# Substitutions in a nanobody modelled against an AsnC/Lrp ligand-binding domain

The target was an AsnC/Lrp ligand-binding domain-containing transcription regulator from Planctomycetota, possibly just one domain of that protein.

Target sequence: MAVKAYILVDITTGVKTQEILDKLNSIAGVKTAEAVSGPHDIVVVVETADLKSLGNLVLSRVRTITGVTKTITCCCVQ

Starting nanobody (VHH): QVQLQESGGGLVQPGGSLRLSCIASGRTSSIYSMGWFRQVPGKERTFVSGIMWSLGIPYYVNSVKGRFTISRDRAKNTVYLQMNSLKPEDTAVYYCAADDNYDGELYWGQGTQVTVSS

Predicted complex (target, then binder):
């Protein structure tokens, strides 16, 4: 059962946003990662095979990128 | 605000076992997942294992699959890491982490030392 989610990402001041976008877009399961205007810096759209893969992606791949300070995971429920 | 307290570290021989515990307190209602990272002096913290809080779905880095088991007790706000077949390369300070979906913060405990040596 596929899982779709939006991850709202904040990054630290002074980092090169494009480098973070490139790293995010290289993660298996990330459909898009785009810089946005608003209360968050980047919106990431992910699709994973299951919730286990979503949890792993967020904690082990996204949150470990240097410069990422906060993430909020919004899992689609339909 | 989430506070995390680890326990259960220690000295063991190769092949031995330890069970780590991490108790979460404070505003825990929006915790999305909890997990364990480990750090060797001079290196960055690296991911070990996580568990999705409400559903209890575990996940692991490949090097610990089959040896480590993460679990949680929602009534006690506690996550556990059962570490079996320990190797010297597992020696590190182990940190509990909580991924809070309300404020977006990753909260950390103070760490517990695990040492695997003869």
């Amino acid at each position: 059962m596929a899982v779709k989610a939006y991850i709202l990402v904040d990054i630290t001041t002074g980092v090169k946003t494009q480098e973070i976008l490139d790293k995010l877009n290289s993660i298996a399961g990330v459909k898009t990662a785009e810089a946005v205007s608003g209360p968050h810096d980047i919106v990431v759209v992910v699709e994973t095979a299951d919730l286990k893969s979503l949890g792993n992606l967020v904690l082990s791949r996204v949150r470990t990128i240097t410069g990422v300070t906060k993430t909020i995971t919004c899992c689609c429920v339909q | 605000q989430v506070q995390l307290q680890e326990s259960g570290g220690g000295l063991v021989q190769p092949g031995g076992s330890l069970r780590l515990s991490c108790i979460a307190s404070g505003r825990t209602s929006s915790i999305y997942s909890m997990g364990w990272f480990r750090q060797v002096p001079g290196k960055e913290r690296t991911f070990v294992s996580g568990i999705m809080w409400s559903l209890g779905i575990p996940y692991y880095v490949n090097s610990v699959k089959g040896r480590f088991t993460i679990s949680r007790d929602r009534a006690k706000n506690t996550v556990y890491l059962q570490m079996n077949s320990l190797k010297p390369e597992d020696t590190a300070v182990y940190y509990c982490a909580a991924d809070d979906n309300y404020d977006g913060e990753l909260y950390w405990g103070q760490g517990t030392q695990v040492t695997v040596s003869s």

The target site comprised a helical stretch (L51 to S60), a loop (R63 and T64) and a strand (T69 to T73). Numbering is sequential along each chain and follows no antibody scheme. Every structure and effect on binding here came from a model's predictions, and none was measured. Each trial altered the parent sequence, meaning the best nanobody so far.

## Trial 1: Position 32

The first substitution was Y to F at position 32, in CDR1. The starting nanobody had no reliable placement on the target, so Y32 had no assignable contacts. Predicted affinity was much higher, and this became the parent sequence. F32 lay against target L54, T73 and C75. Removing the hydroxyl may have suited this largely nonpolar patch, at least in this sequence.

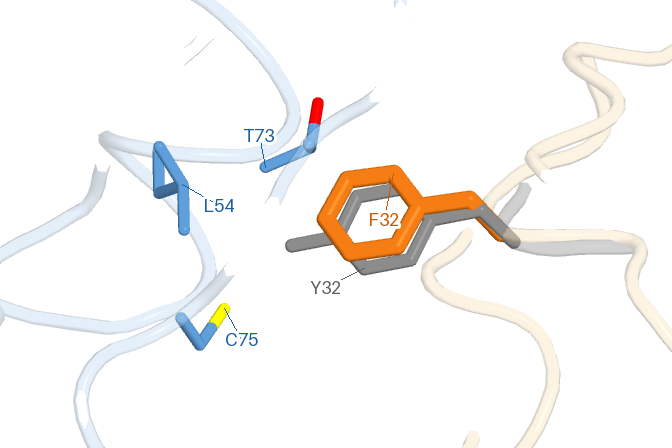
Y to F at position 32 beside target L54, T73 and C75, with the old side chain gray, the new one orange and target residues blue. In every panel, a dashed line is a polar contact in that particular model; the text counts only contacts that most of the models share.

## Trial 2: Positions 32 and 33

F to L at position 32 was paired with S to A at position 33. F32 had touched target L54, T73 and C75, while S33 had no consistent partner. The result was a predicted loss, and both were discarded. L32 only grazed target T73, and A33 made no lasting contact. Nanobody M52 lost target L51, while L106 gained target L59. Leucine probably covered the patch less well than a ring, though the substitutions were not separated.

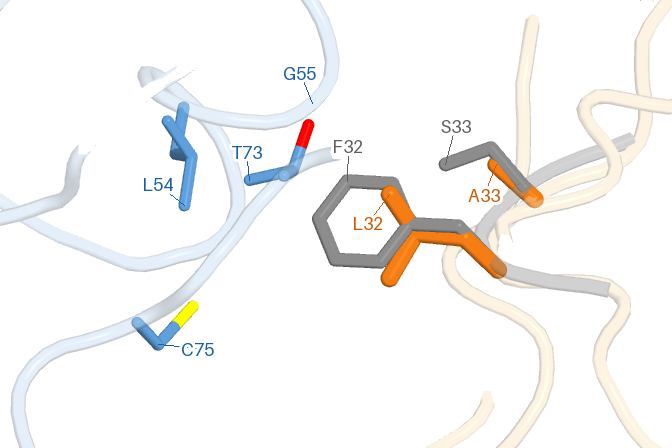
F to L at position 32 and S to A at position 33, with target L54, G55, T73 and C75.

## Trial 3: Position 101

N to D at position 101 changed a CDR3 residue that touched target I72 and T73 and hydrogen-bonded to the T73 backbone. The substitution was predicted to destabilize the complex and was dropped. D101 kept its T73 contacts but lost I72, and nanobody F32 lost target C75. A charge may be harder to bury against this strand than a neutral amide.

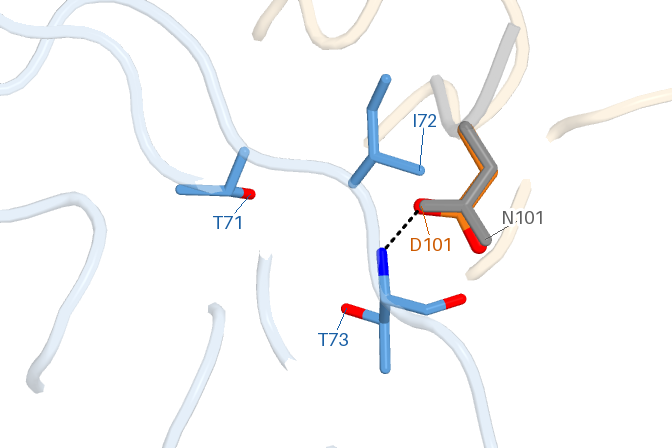
N to D at position 101, with target T71, I72 and T73.

## Trial 4: Positions 99 and 104

This trial combined D to G at position 99 with G to E at position 104. D99 had formed a salt bridge with target R63, and the G104 backbone had hydrogen-bonded to R63 and the target T71 backbone. The variant was far less likely to bind, by the model, and was rejected. It could not be placed reliably. Removing the salt bridge or crowding the close backbone approach could each explain that.

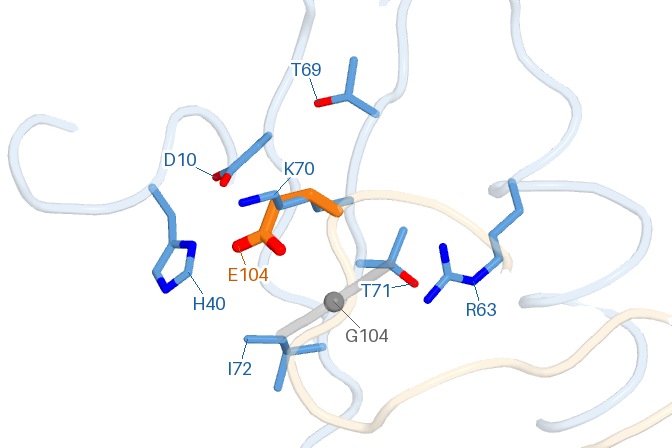
G to E at position 104, laid onto the parent's pose, with target D10, H40, R63 and T69 to I72.

## Trial 5: Position 106

L to D at position 106 replaced a CDR3 side chain resting against target R63. Predicted affinity fell sharply, so leucine stayed. No dependable binding arrangement emerged. Although an acid near arginine looks attractive, leucine probably supplied nonpolar contact that aspartate could not.

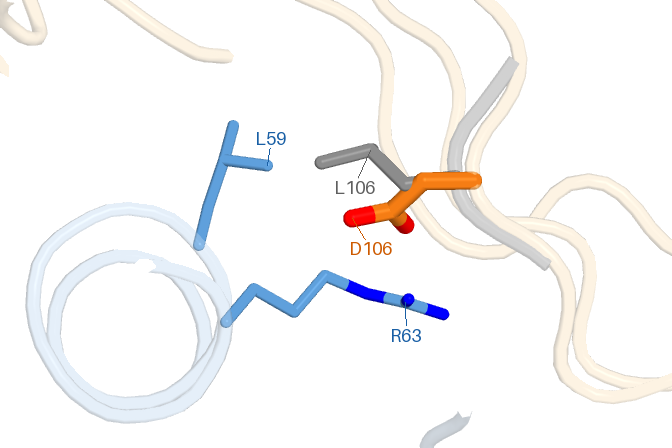
L to D at position 106, laid onto the parent's pose, with target L59 and R63.

## Trial 6: Positions 33 and 105

S to T at position 33 came with E to K at position 105. S33 had lacked a regular contact, whereas E105 had formed a salt bridge with target K70. The pair was expected to enhance affinity, and both entered the parent sequence. T33 reached target L59, and K105 still lay against K70 without the bridge. Nanobody F32 and I57 lost target C75 and L51, respectively. Threonine's added methyl may have outweighed these losses, but neither substitution was tested alone.

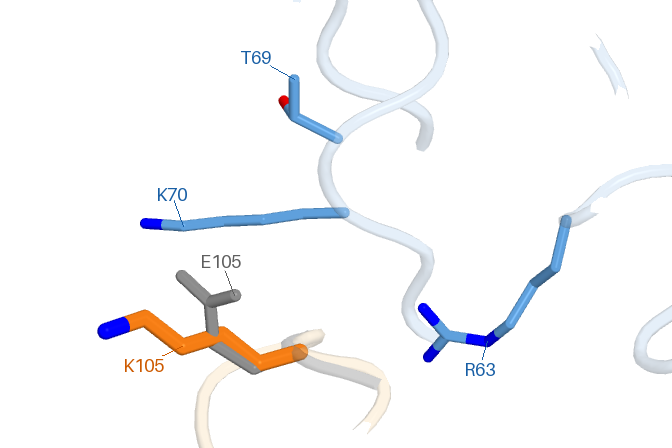
E to K at position 105, with target R63, T69 and K70.

## Trial 7: Positions 55 and 59

In CDR2, L to I at position 55 accompanied Y to F at position 59. L55 had brushed target L51; Y59 had touched target K52, G55 and N56, hydrogen-bonding to the G55 backbone. Together they gave a predicted gain and were carried forward. I55 settled against L51, and F59 covered target G55, N56 and L59. Nanobody F32 and T33 gained target G55, while T33 lost target L59. Closer nonpolar contact along the helix may have compensated for the lost hydrogen bond.

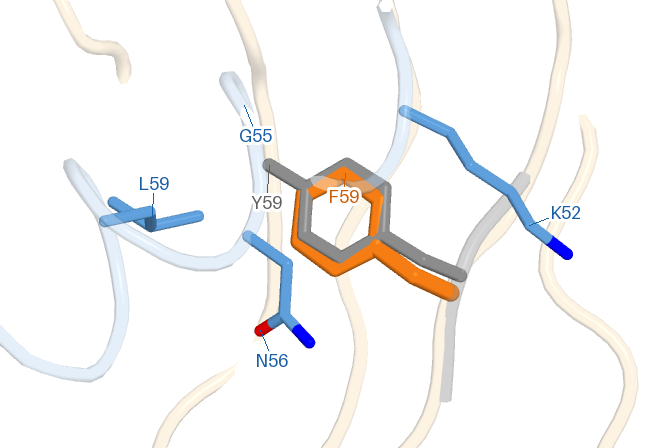
Y to F at position 59, with target K52, G55, N56 and L59.

## Trial 8: Position 59

F to S at position 59 removed the ring lying over target G55, N56 and L59. This was expected to reduce affinity greatly and was not kept. The model found no convincing placement. Glycine leaves the helix surface exposed at target G55, and serine was presumably too small to cover it.

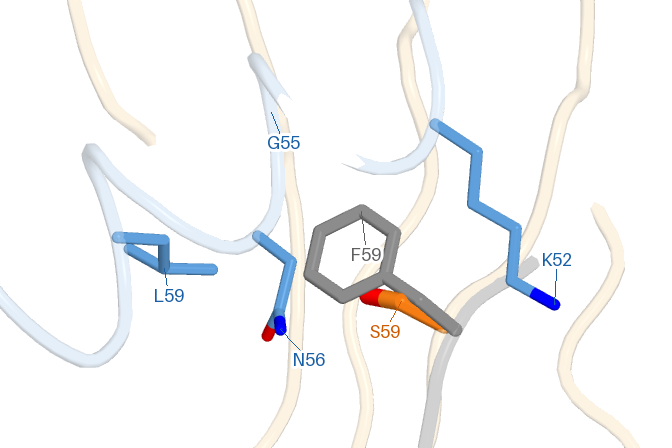
F to S at position 59, with target K52, G55, N56 and L59.

## Trial 9: Positions 59 and 103

F to I at position 59 was tried with D to E at position 103. F59 had spanned target G55, N56 and L59, while D103 had only skimmed target K70. A large predicted loss followed, leaving the parent sequence unchanged. The variant's position on the target was uncertain. A branched side chain may be a poor replacement for a flat ring, although E103 could have contributed.

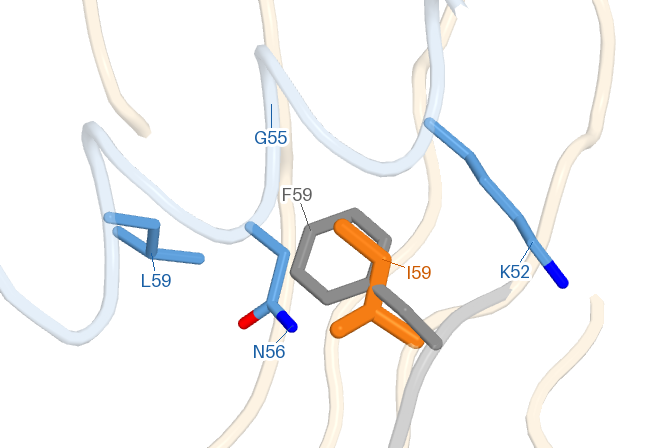
F to I at position 59, laid onto the parent's pose, with target K52, G55, N56 and L59.

## Trial 10: Position 99

D to S at position 99 altered the salt-bridge partner of target R63. Predicted affinity was much lower, and aspartate was retained. S99 hydrogen-bonded to R63, but nanobody F32 lost target G55, and M52 lost target L51 and K52. The charge pair apparently anchored the interface in a way that a neutral hydrogen bond could not.

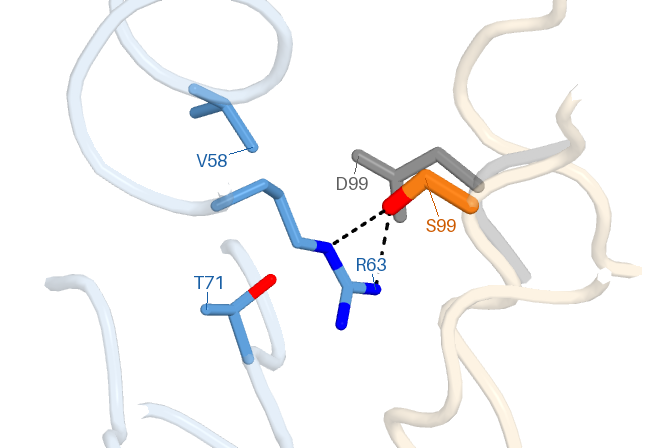
D to S at position 99, with target V58, R63 and T71.

## Trial 11: Positions 58 and 104

P to V at position 58 joined G to N at position 104. P58 had lightly touched target K52, and the G104 backbone had bonded to target R63 and T71. The pair was predicted to destabilize the complex severely and was set aside. No trustworthy pose remained. As in trial 4, a side chain at 104 may have obstructed the backbone pairing, but losing proline could also have reshaped CDR2.

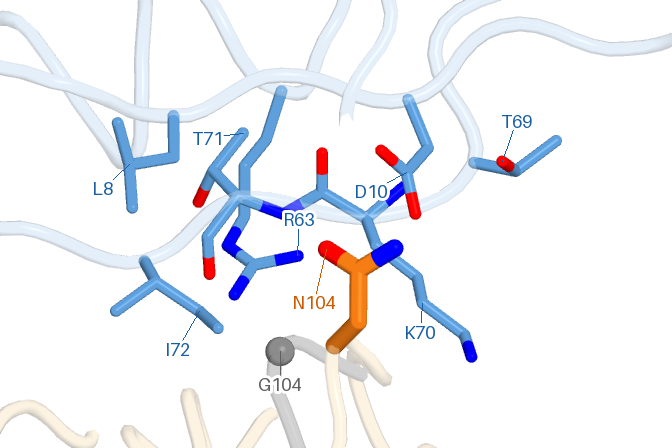
G to N at position 104, laid onto the parent's pose, with target L8, D10, R63 and T69 to I72.

## Trial 12: Positions 32 and 105

F to Y at position 32 was combined with K to Y at position 105. F32 had contacted target L54, G55 and T73, and K105 had contacted target K70. Predicted affinity was essentially unchanged, and the parent sequence stood. Y32 lost L54; Y105 kept K70 and added a backbone hydrogen bond to target R63, against which nanobody D99 no longer nestled. These effects may have cancelled, or the now-established interface may simply have tolerated the hydroxyl removed in trial 1.

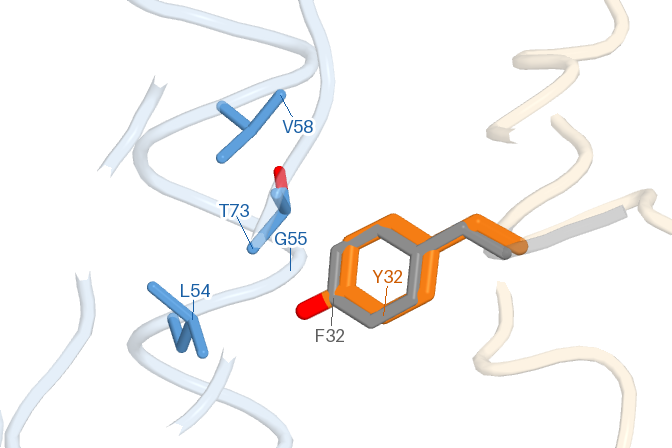
F to Y at position 32, with target L54, G55, V58 and T73.

## Trial 13: Positions 57 and 106

The substitutions were I to S at position 57 and L to F at position 106, whose original residues touched target K52 and R63, respectively. By the model, this variant was much less likely to bind, and neither was adopted. Both contacts survived, F106 added target L59, and the nanobody K105 backbone bonded to R63. However, nanobody F32 lost target G55, and D99 sat less snugly against R63. The larger ring may have disturbed that anchor, or serine may have weakened CDR2's fit.

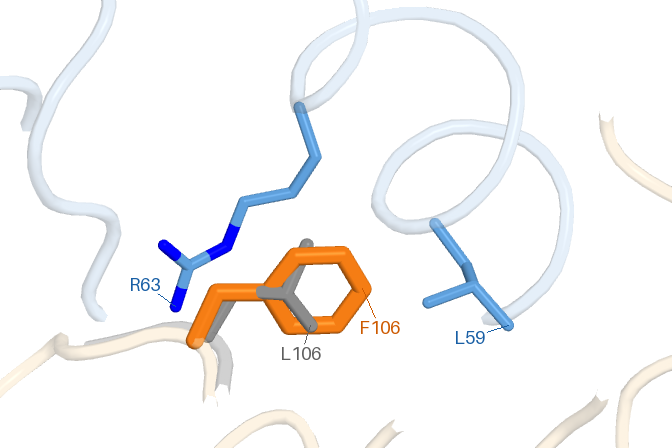
L to F at position 106, with target L59 and R63.

## Trial 14: Position 103

D to T at position 103 changed a residue in marginal contact with target K70. The effect was predicted to be neutral, so D103 remained. T103 made equally little contact, suggesting that this peripheral position did not need a charge.

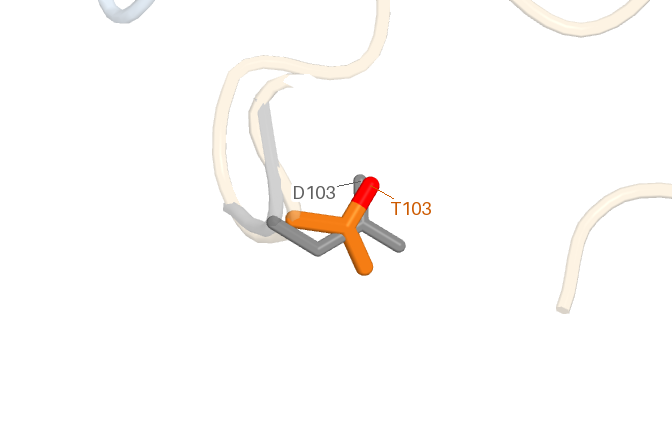
D to T at position 103, with no target residue close enough to be drawn.

## Trial 15: Position 55

I to N at position 55 replaced a side chain leaning on target L51. The substitution was predicted to stabilize the complex and joined the parent sequence. N55 hardly reached L51, so the contacts did not explain the gain.

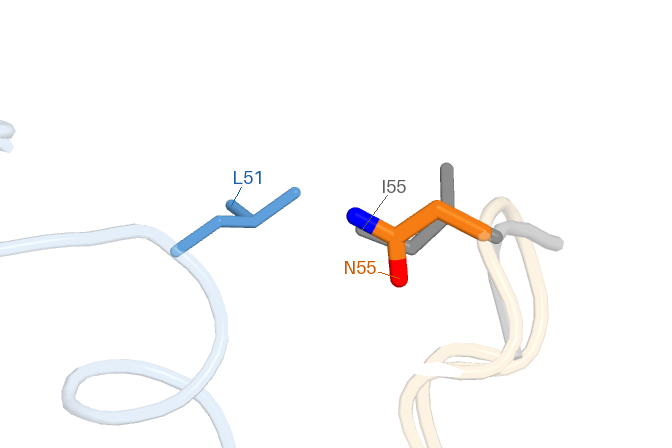
I to N at position 55, with target L51.

## Trial 16: Position 59

F to L at position 59 changed the residue that now touched target K52, G55, N56 and L59. It was expected to reduce affinity steeply, and phenylalanine stayed. The model could not settle on a pose. Alongside serine and isoleucine, this suggested that the helix called for a flat aromatic face, beyond hydrophobicity alone.

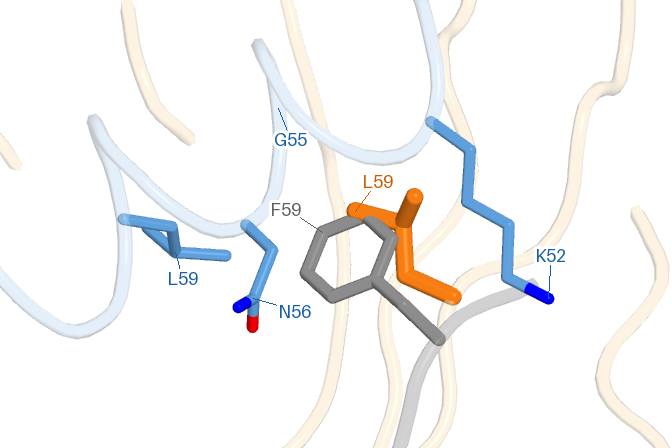
F to L at position 59, with target K52, G55, N56 and L59.

## What the predictions favored

The best design came from trial 15 and carried F32, T33, N55, F59 and K105. Its modelled interface was confident, and its predicted affinity was far above that of the start.

Final nanobody: QVQLQESGGGLVQPGGSLRLSCIASGRTSSIFTMGWFRQVPGKERTFVSGIMWSNGIPFYVNSVKGRFTISRDRAKNTVYLQMNSLKPEDTAVYYCAADDNYDGKLYWGQGTQVTVSS

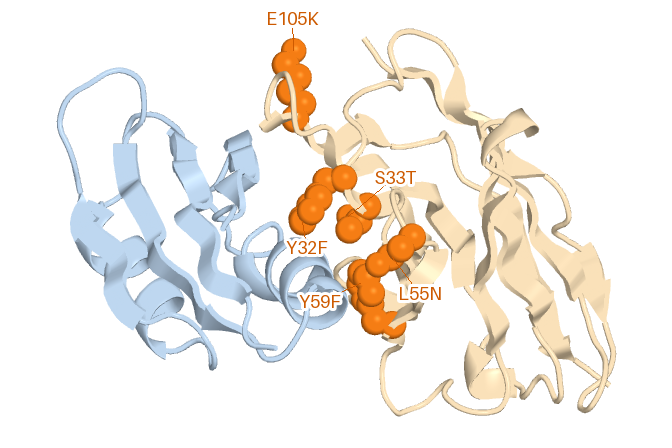
The final complex, with the target pale blue, the nanobody pale orange and side chains that differ from the start as orange spheres.

Along the target helix, the predictions favored aromatic rings: nanobody F59 over target G55, N56 and L59, and F32 bridging target L54, G55 and T73. Nanobody T33, M52 and I57 added contact, as did framework F37 and F47, though none was tested alone.

At target R63, they favored an acid at nanobody position 99 and leucine at 106. Along the strand, they favored neutral N101 bonding to target T73 and probably glycine at 104 pairing with target T71. Nanobody positions 103 and 105 appeared more permissive, and position 55 did not need to be hydrophobic.

By these predictions, the changes to avoid were removing the ring at 59, removing the charge at 99, placing aspartate at 101 or 106 and, less certainly, putting leucine at 32 or any side chain at 104.